Varying a minibinder against ribosomal protein L18

The target is 50S ribosomal protein L18 from Solanoideae.

Target sequence: MVIPPPVRPDRVTKFLKPYVLRMHFTNKYVNAQVVHTPTATVAASASTQEKGLRLAMVESKENTRDVAAAAKIGKLLGERLQAKGVPAISVFFKREQRYHGKVKAVIDSVREAGIELV

Starting minibinder: SPYSRENVRNFAEWVLDNVGDESEKIRNLAMEALAMGENGELSVADFRQIADKIKAEIRKVDDDPDDAQMFADIIDEYVELYEIAMQ

A model of the two together, with the target as the first chain:
């Protein structure tokens, strides 16, 4: 098994890792957005509050705030990133966020959709 | 700048998709920002003022202060991105 060498870090890391995932969670909803840092634009977003997804999940009696909902958001976000041609993201962790629970579910589901984590 | 116009489109789309059904005032404010941004007439101060009005309306119409705070944080992030795009 061959593990490729790590990409050597450069002094301008925002151009090496230009797509940054940000996540927000409430008692009711999961929101995730990917910002393209060099242009200060949003490349993709996904939320269980989005009109179409919220209505579909309510109709299916799905919870909009749990770990399964977070996984669904990560999958949807990954599909939208693929459609935009975004190959890789890095993660911005808020002070209260750790790689576990809902945060882990979003991140893992984006990766499982084919997006590289850098 | 094309990036600032893209930013305001991202904002308006997000607001309409996520909170627009809660209030006609929210929808109208989002469309106001979009129209001004497309015409090159949206300053950072103008955008911040519209964002503040949207956040205030969300706090009035949303029963859950936790949700209202999340929406406010996301809206503030859009304003910050617009400030960067306008530099």
């Amino acid at each position: 098994m061959v593990i490729p060498p790590p990409v050597r870090p450069d002094r301008v890391t925002k151009f090496l890792k230009p797509y940054v995932l940000r996540m927000h969670f409430t008692n009711k909803y999961v929101n995730a957005q990917v910002v393209h840092t060099p242009t200060a634009t949003v490349a993709a977003s996904a939320s269980t509050q989005e009109k179409g997804l919220r209505l579909a999940m309510v109709e299916s009696k799905e919870n909009t705030r749990d770990v399964a909902a977070a996984a669904k958001i990560g999958k949807l976000l990954g599909e939208r990133l693929q459609a935009k041609g975004v190959p890789a993201i890095s993660v911005f962790f808020k002070r209260e966020q750790r790689y576990h629970g809902k945060v882990k579910a979003v991140i893992d589901s984006v990766r499982e959709a084919g997006i590289e984590l850098v | 700048s094309p990036y600032s116009r893209e930013n305001v489109r991202n904002f308006a789309e997000w607001v309409l998709d996520n909170v627009g059904d809660e209030s006609e005032k929210i929808r109208n404010l989002a469309m106001e920002a979009l129209a001004m941004g497309e015409n090159g007439e949206l300053s950072v101060a103008d955008f911040r003022q519209i964002a503040d009005k949207i956040k205030a309306e969300i706090r009035k119409v949303d029963d859950d202060p936790d949700d209202a705070q999340m929406f406010a944080d996301i809206i503030d992030e859009y304003v910050e991105l617009y400030e960067i795009a306008m530099q």

All structures and outcomes described here are computed predictions, and none is a laboratory measurement.

The first variant changes the binder's D to Y at position 17 and I to A at position 74, and it scores far below the start. In the first helix, D17 makes a backbone hydrogen bond with target K51, while in the fourth, I74 rests against target H24 and N31. Alanine would probably leave a gap there, but the variant cannot be placed reliably on the target, so its contacts are unknown.

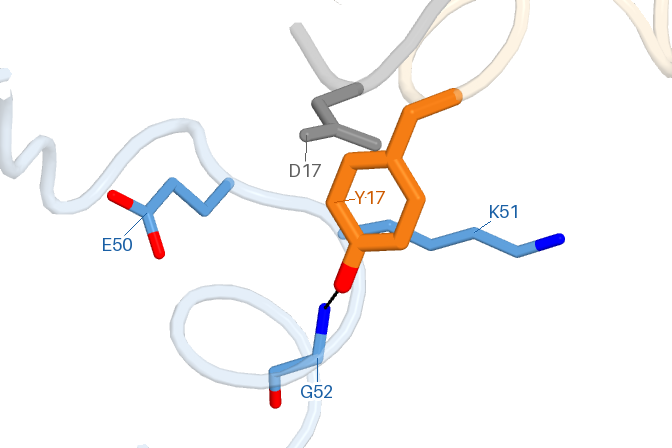
D17Y beside target E50, K51 and G52, with the old side chain gray, the new one orange and target residues blue. In every panel, a dashed line is a polar contact in that particular model; a bond that most other predictions lack is treated as absent in the text.

Replacing E with R at position 6 and A with F at position 85 also ranks far lower than the start. Binder E6 lies against target T41, and A85 grazes target T39 and A40. Both new side chains are bigger and might crowd this patch, though the predicted placement is too uncertain to tell.

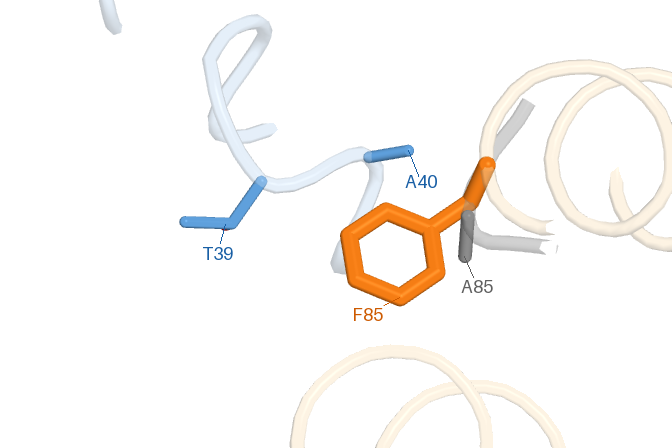
A85F, laid onto the earlier design's pose, with target T39 and A40.

With D to R at position 64 and E to S at position 77, the modelled interaction gets much weaker. The binder's loop residue D64 forms a salt bridge with target K28, whereas arginine lies against target N27. In the fourth helix, E77 pairs with target R22 and K94 and hydrogen-bonds to H24, but serine only brushes Q33. Each replacement removes an acid facing positive charge, so either could be costly.

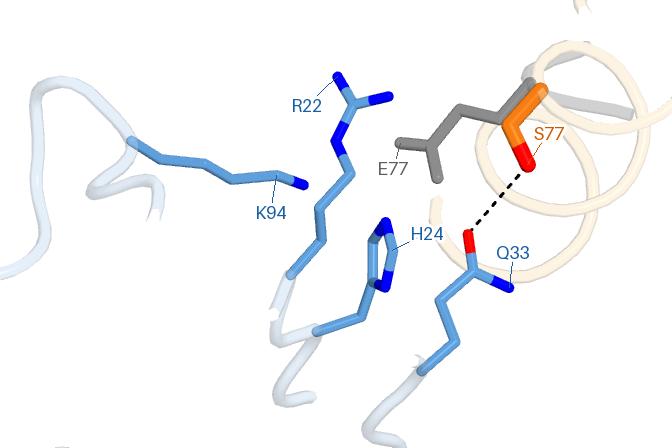
E77S with target R22, H24, Q33 and K94.

E to Q at position 6, together with A to R at position 35, scores about level with the start and is not kept. Glutamine leans on target T41 as glutamate does, and binder position 35, in the second helix, makes no lasting contact with either side chain.

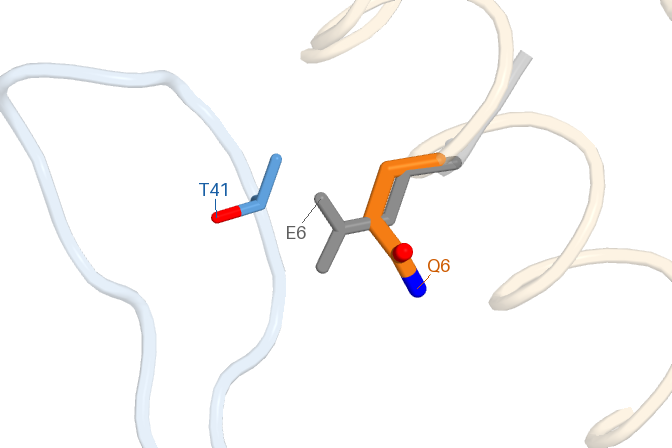
E6Q with target T41.

A variant with E to K at position 22 scores above the start and becomes the best design so far. Both side chains only skim target Q49 from the first helix. Elsewhere, binder N18, M70 and F71 gain contacts with target Q49, F25 and Y29, respectively. The charge reversal may act indirectly, perhaps by easing repulsion among nearby acidic residues.

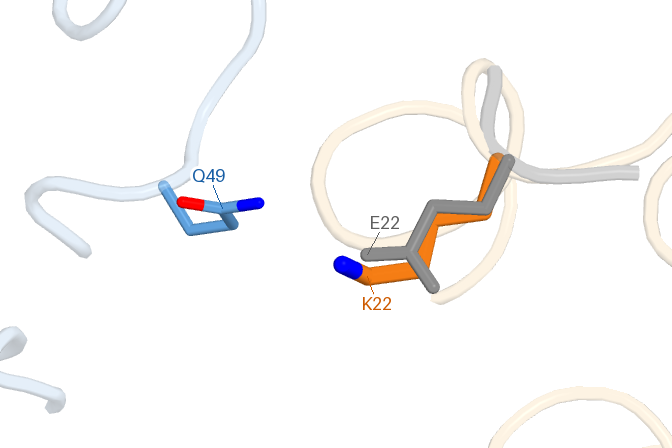
E22K with target Q49.

On this K22 design, E to N at position 6 and L to Y at position 81 rank much lower. The shorter asparagine nearly loses touch with target T41. In the fourth helix, L81 meets the nonpolar target residues V35 and A40, and tyrosine extends to V42 as well. Its polar ring may suit this patch less well, but the two effects cannot be separated.

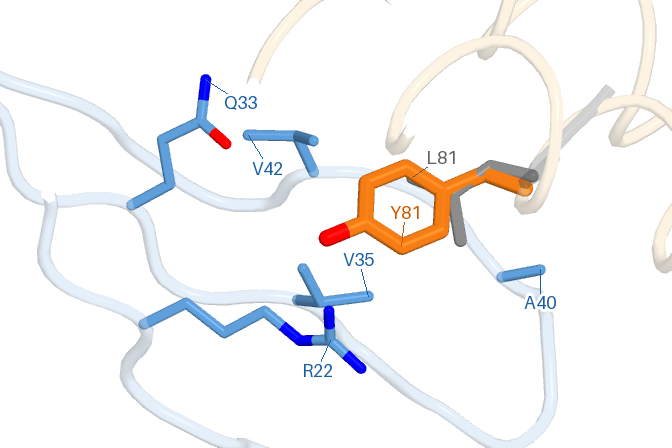
L81Y with target R22, Q33, V35, A40 and V42.

Changing Y to H at position 3 and D to Q at position 64 gives a variant far inferior by the score. Histidine keeps the contact with target T39. Neutral glutamine, however, gives up the salt bridge to target K28, and binder D67 loses its own bridge to that lysine. The missing charge pairs are a plausible cause.

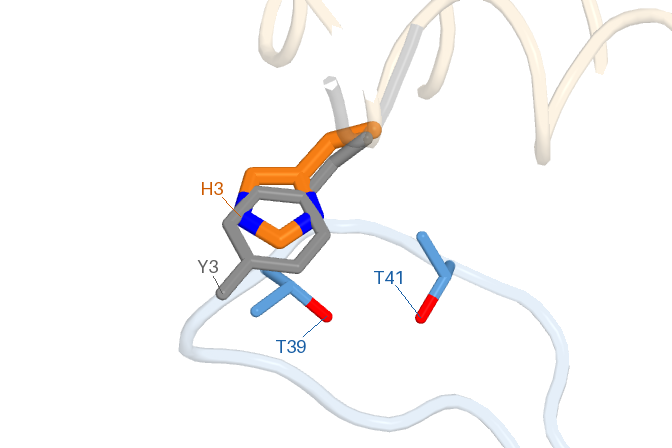
Y3H with target T39 and T41.

N to L at position 18 with F to R at position 71 makes the modelled interaction far weaker. In the first helix, leucine still touches target Q49 but cannot make the hydrogen bond that N18 gives to target S47. In the fourth, arginine exchanges the ring's contacts with target Y29 and Q49 for a hydrogen bond to Q49. Binder D17 and D21 also lose bonds to target K51 and R54, suggesting a wider disturbance.

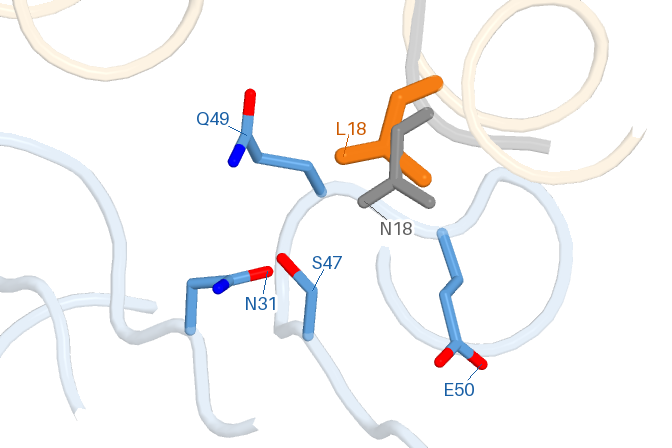
N18L with target N31, S47, Q49 and E50.

K to Q at position 22 scores below the best design so far. Glutamine, like lysine, makes only glancing contact with target Q49, and binder F71 loses touch with target Y29. Since lysine outranks both an acidic and a neutral residue here, its positive charge probably helps, although no salt bridge to the target appears.

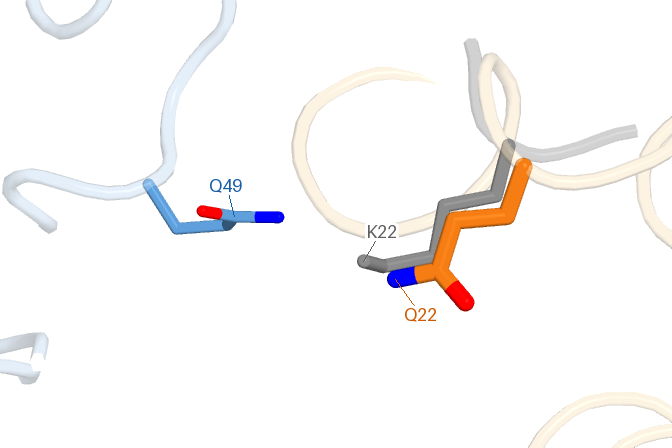
K22Q with target Q49.

The variant with S to A at position 4 and E to Q at position 6 ranks higher, and both replacements are carried forward. Binder position 4 has no persistent target contact before or after, and position 6 stays against target T41, so the contacts do not explain the gain. Alanine may favor the first helix, but it is not tested alone.

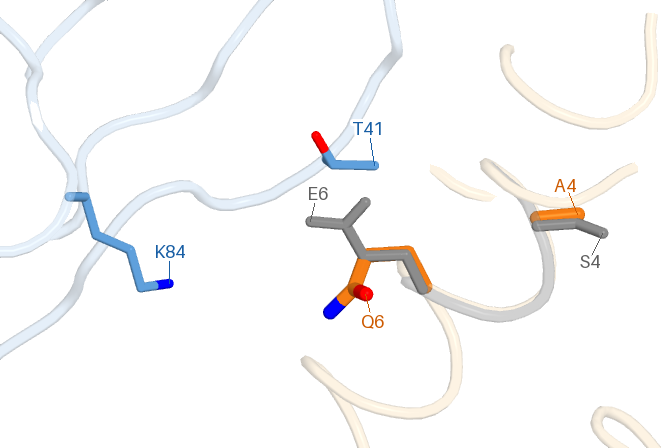
S4A and E6Q with target T41 and K84.

Next, D to Q at position 67 and E to D at position 77 score far below this new best. From the fourth helix, D67 hydrogen-bonds to target T26 and pairs with K28, while glutamine bonds to Y29 and Q49 instead. The shorter D77 keeps target R22 and H24 but loses K94. The new hydrogen bonds may be poor compensation for the lost salt bridges.

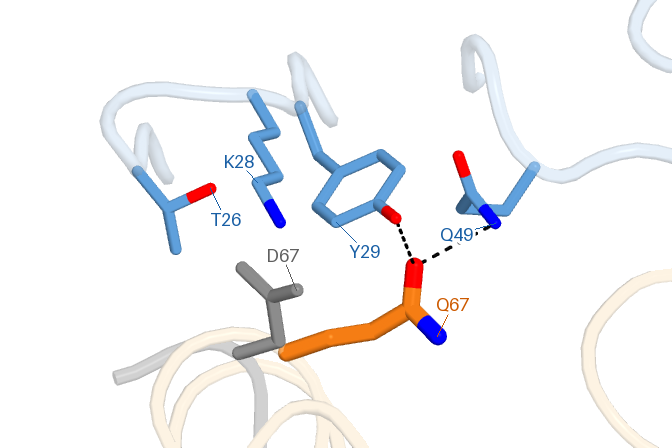
D67Q with target T26, K28, Y29 and Q49.

A to R at position 35, made alone, leaves the ranking essentially unchanged and is not adopted. Neither side chain settles against the target, which suggests that extra positive charge does not help just anywhere on the binder.

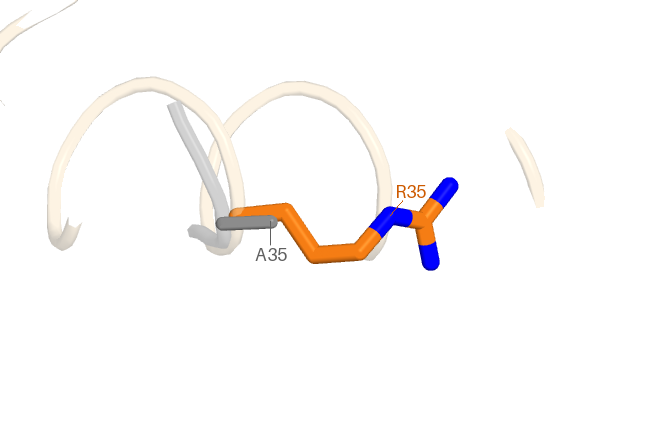
A35R, with no target residue close enough to be drawn.

With E to Y at position 77, the modelled interaction becomes much weaker. Tyrosine lies against target R22 and V35, but the salt bridges to R22 and K94 and the hydrogen bond to H24 are gone. Because this replacement comes alone, it is good evidence that the basic patch prefers a carboxylate to an aromatic ring.

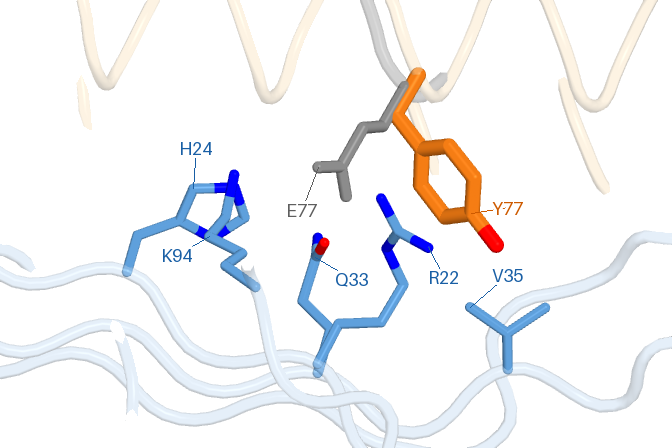
E77Y with target R22, H24, Q33, V35 and K94.

Q to E at position 6 plus N to D at position 7 is far inferior by the score. Binder N7 hydrogen-bonds to the backbone of target A40, whereas aspartate, which lacks the amide donor, rests on T41 alongside E6. Binder N10 also loses its packing against target V42. Adjacent negative charges may be unwelcome beside this uncharged stretch.

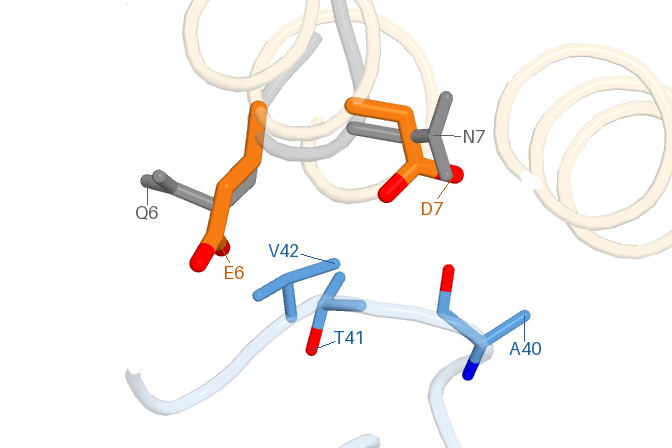
Q6E and N7D with target A40, T41 and V42.

Replacing Y with Q at position 3 and M with T at position 70 ranks far lower too. Glutamine still reaches target T39. In the fourth helix, the long, flexible M70 spreads across target H24, F25, T26 and Y29, while threonine retains only H24 and T26. Reduced coverage and threonine's poorer fit in helices could both contribute, as could the loss of the Y3 ring.

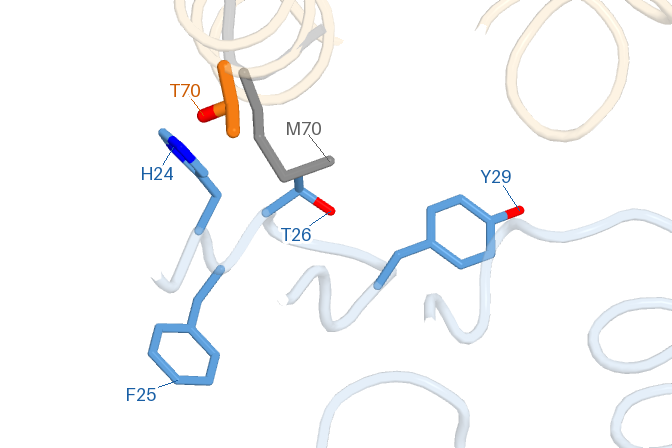
M70T with target H24, F25, T26 and Y29.

N to S at position 7 with F to N at position 71 scores above the best design so far and takes its place. Serine gives up the hydrogen bond to target A40, and asparagine trades the ring's contacts for a hydrogen bond to target Q49. Binder D21 gains contact with target K51, binder D66 engages target T26 and N27, and binder D17 is no longer close to the like-charged target E50. These shifts may matter, since arginine at 71 also bonds to Q49 in a variant that ranks far lower. Neither replacement can be credited alone.

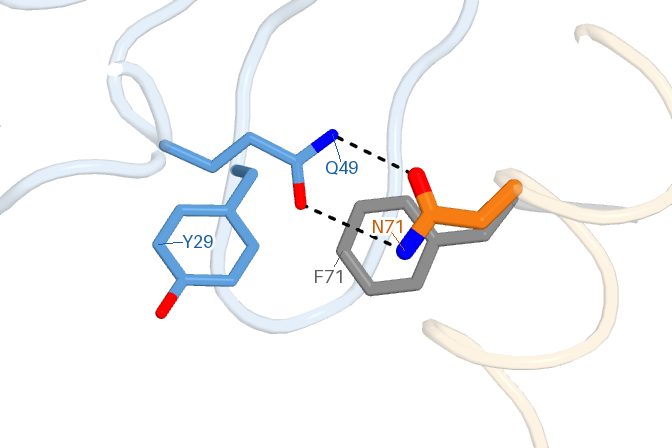
F71N with target Y29 and Q49.

Y to R at position 78 scores about the same as that design and is not kept. From the fourth helix, arginine preserves the tyrosine's hydrogen bond to target Q33 and its contact with V42. A long side chain with a polar tip appears able to do this job with or without a ring.

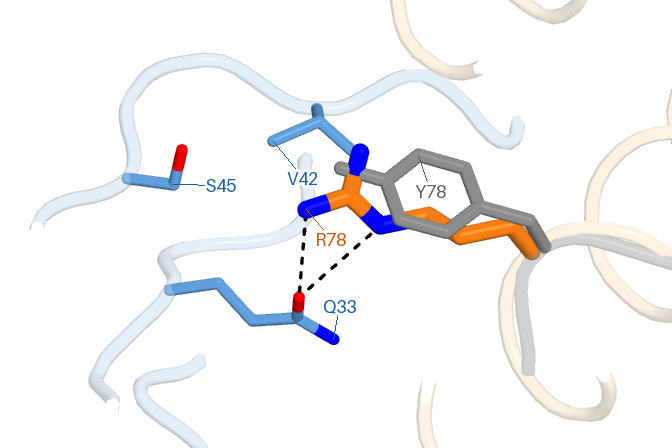
Y78R with target Q33, V42 and S45.

The best design overall carries S4A, E6Q, N7S, E22K and F71N. It ranks far higher than the start, and its interface is predicted with confidence.

Final sequence: SPYARQSVRNFAEWVLDNVGDKSEKIRNLAMEALAMGENGELSVADFRQIADKIKAEIRKVDDDPDDAQMNADIIDEYVELYEIAMQ

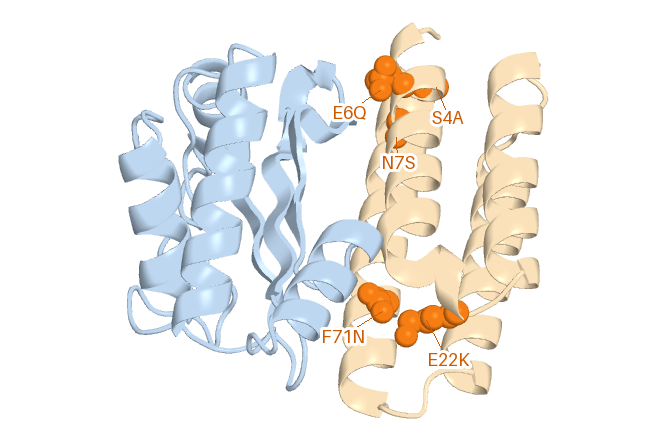
The final complex, with the target pale blue, the binder pale orange and side chains that differ from the start as orange spheres.

The predictions favor a binder that meets this target's basic residues with well-placed acids. Glutamate at binder position 77, facing target R22 and H24, has the most direct support. Binder D64 and D67 near target K28, and D21 near target K51 and R54, fit the same pattern. Nonpolar binder residues supply the packing, with M70 and I74 around target H24, and L81 and I84 on the patch around target A40. Their individual importance is less certain, since none is replaced alone.

Along the first helix, the favored design keeps Y3 against target T39, neutral residues at 6 and 7, backbone hydrogen bonds from N10 and D17 to target V42 and K51, and lysine at 22. Binder N18 and N71 offer small amides to target Q49, and position 78 accepts tyrosine or arginine to bond with target Q33. The predictions argue against giving up E77 or K22. More tentatively, they discourage removing the acids near target K28, shrinking binder residues 70 and 74, enlarging 81 and 85, or placing acids together at 6 and 7.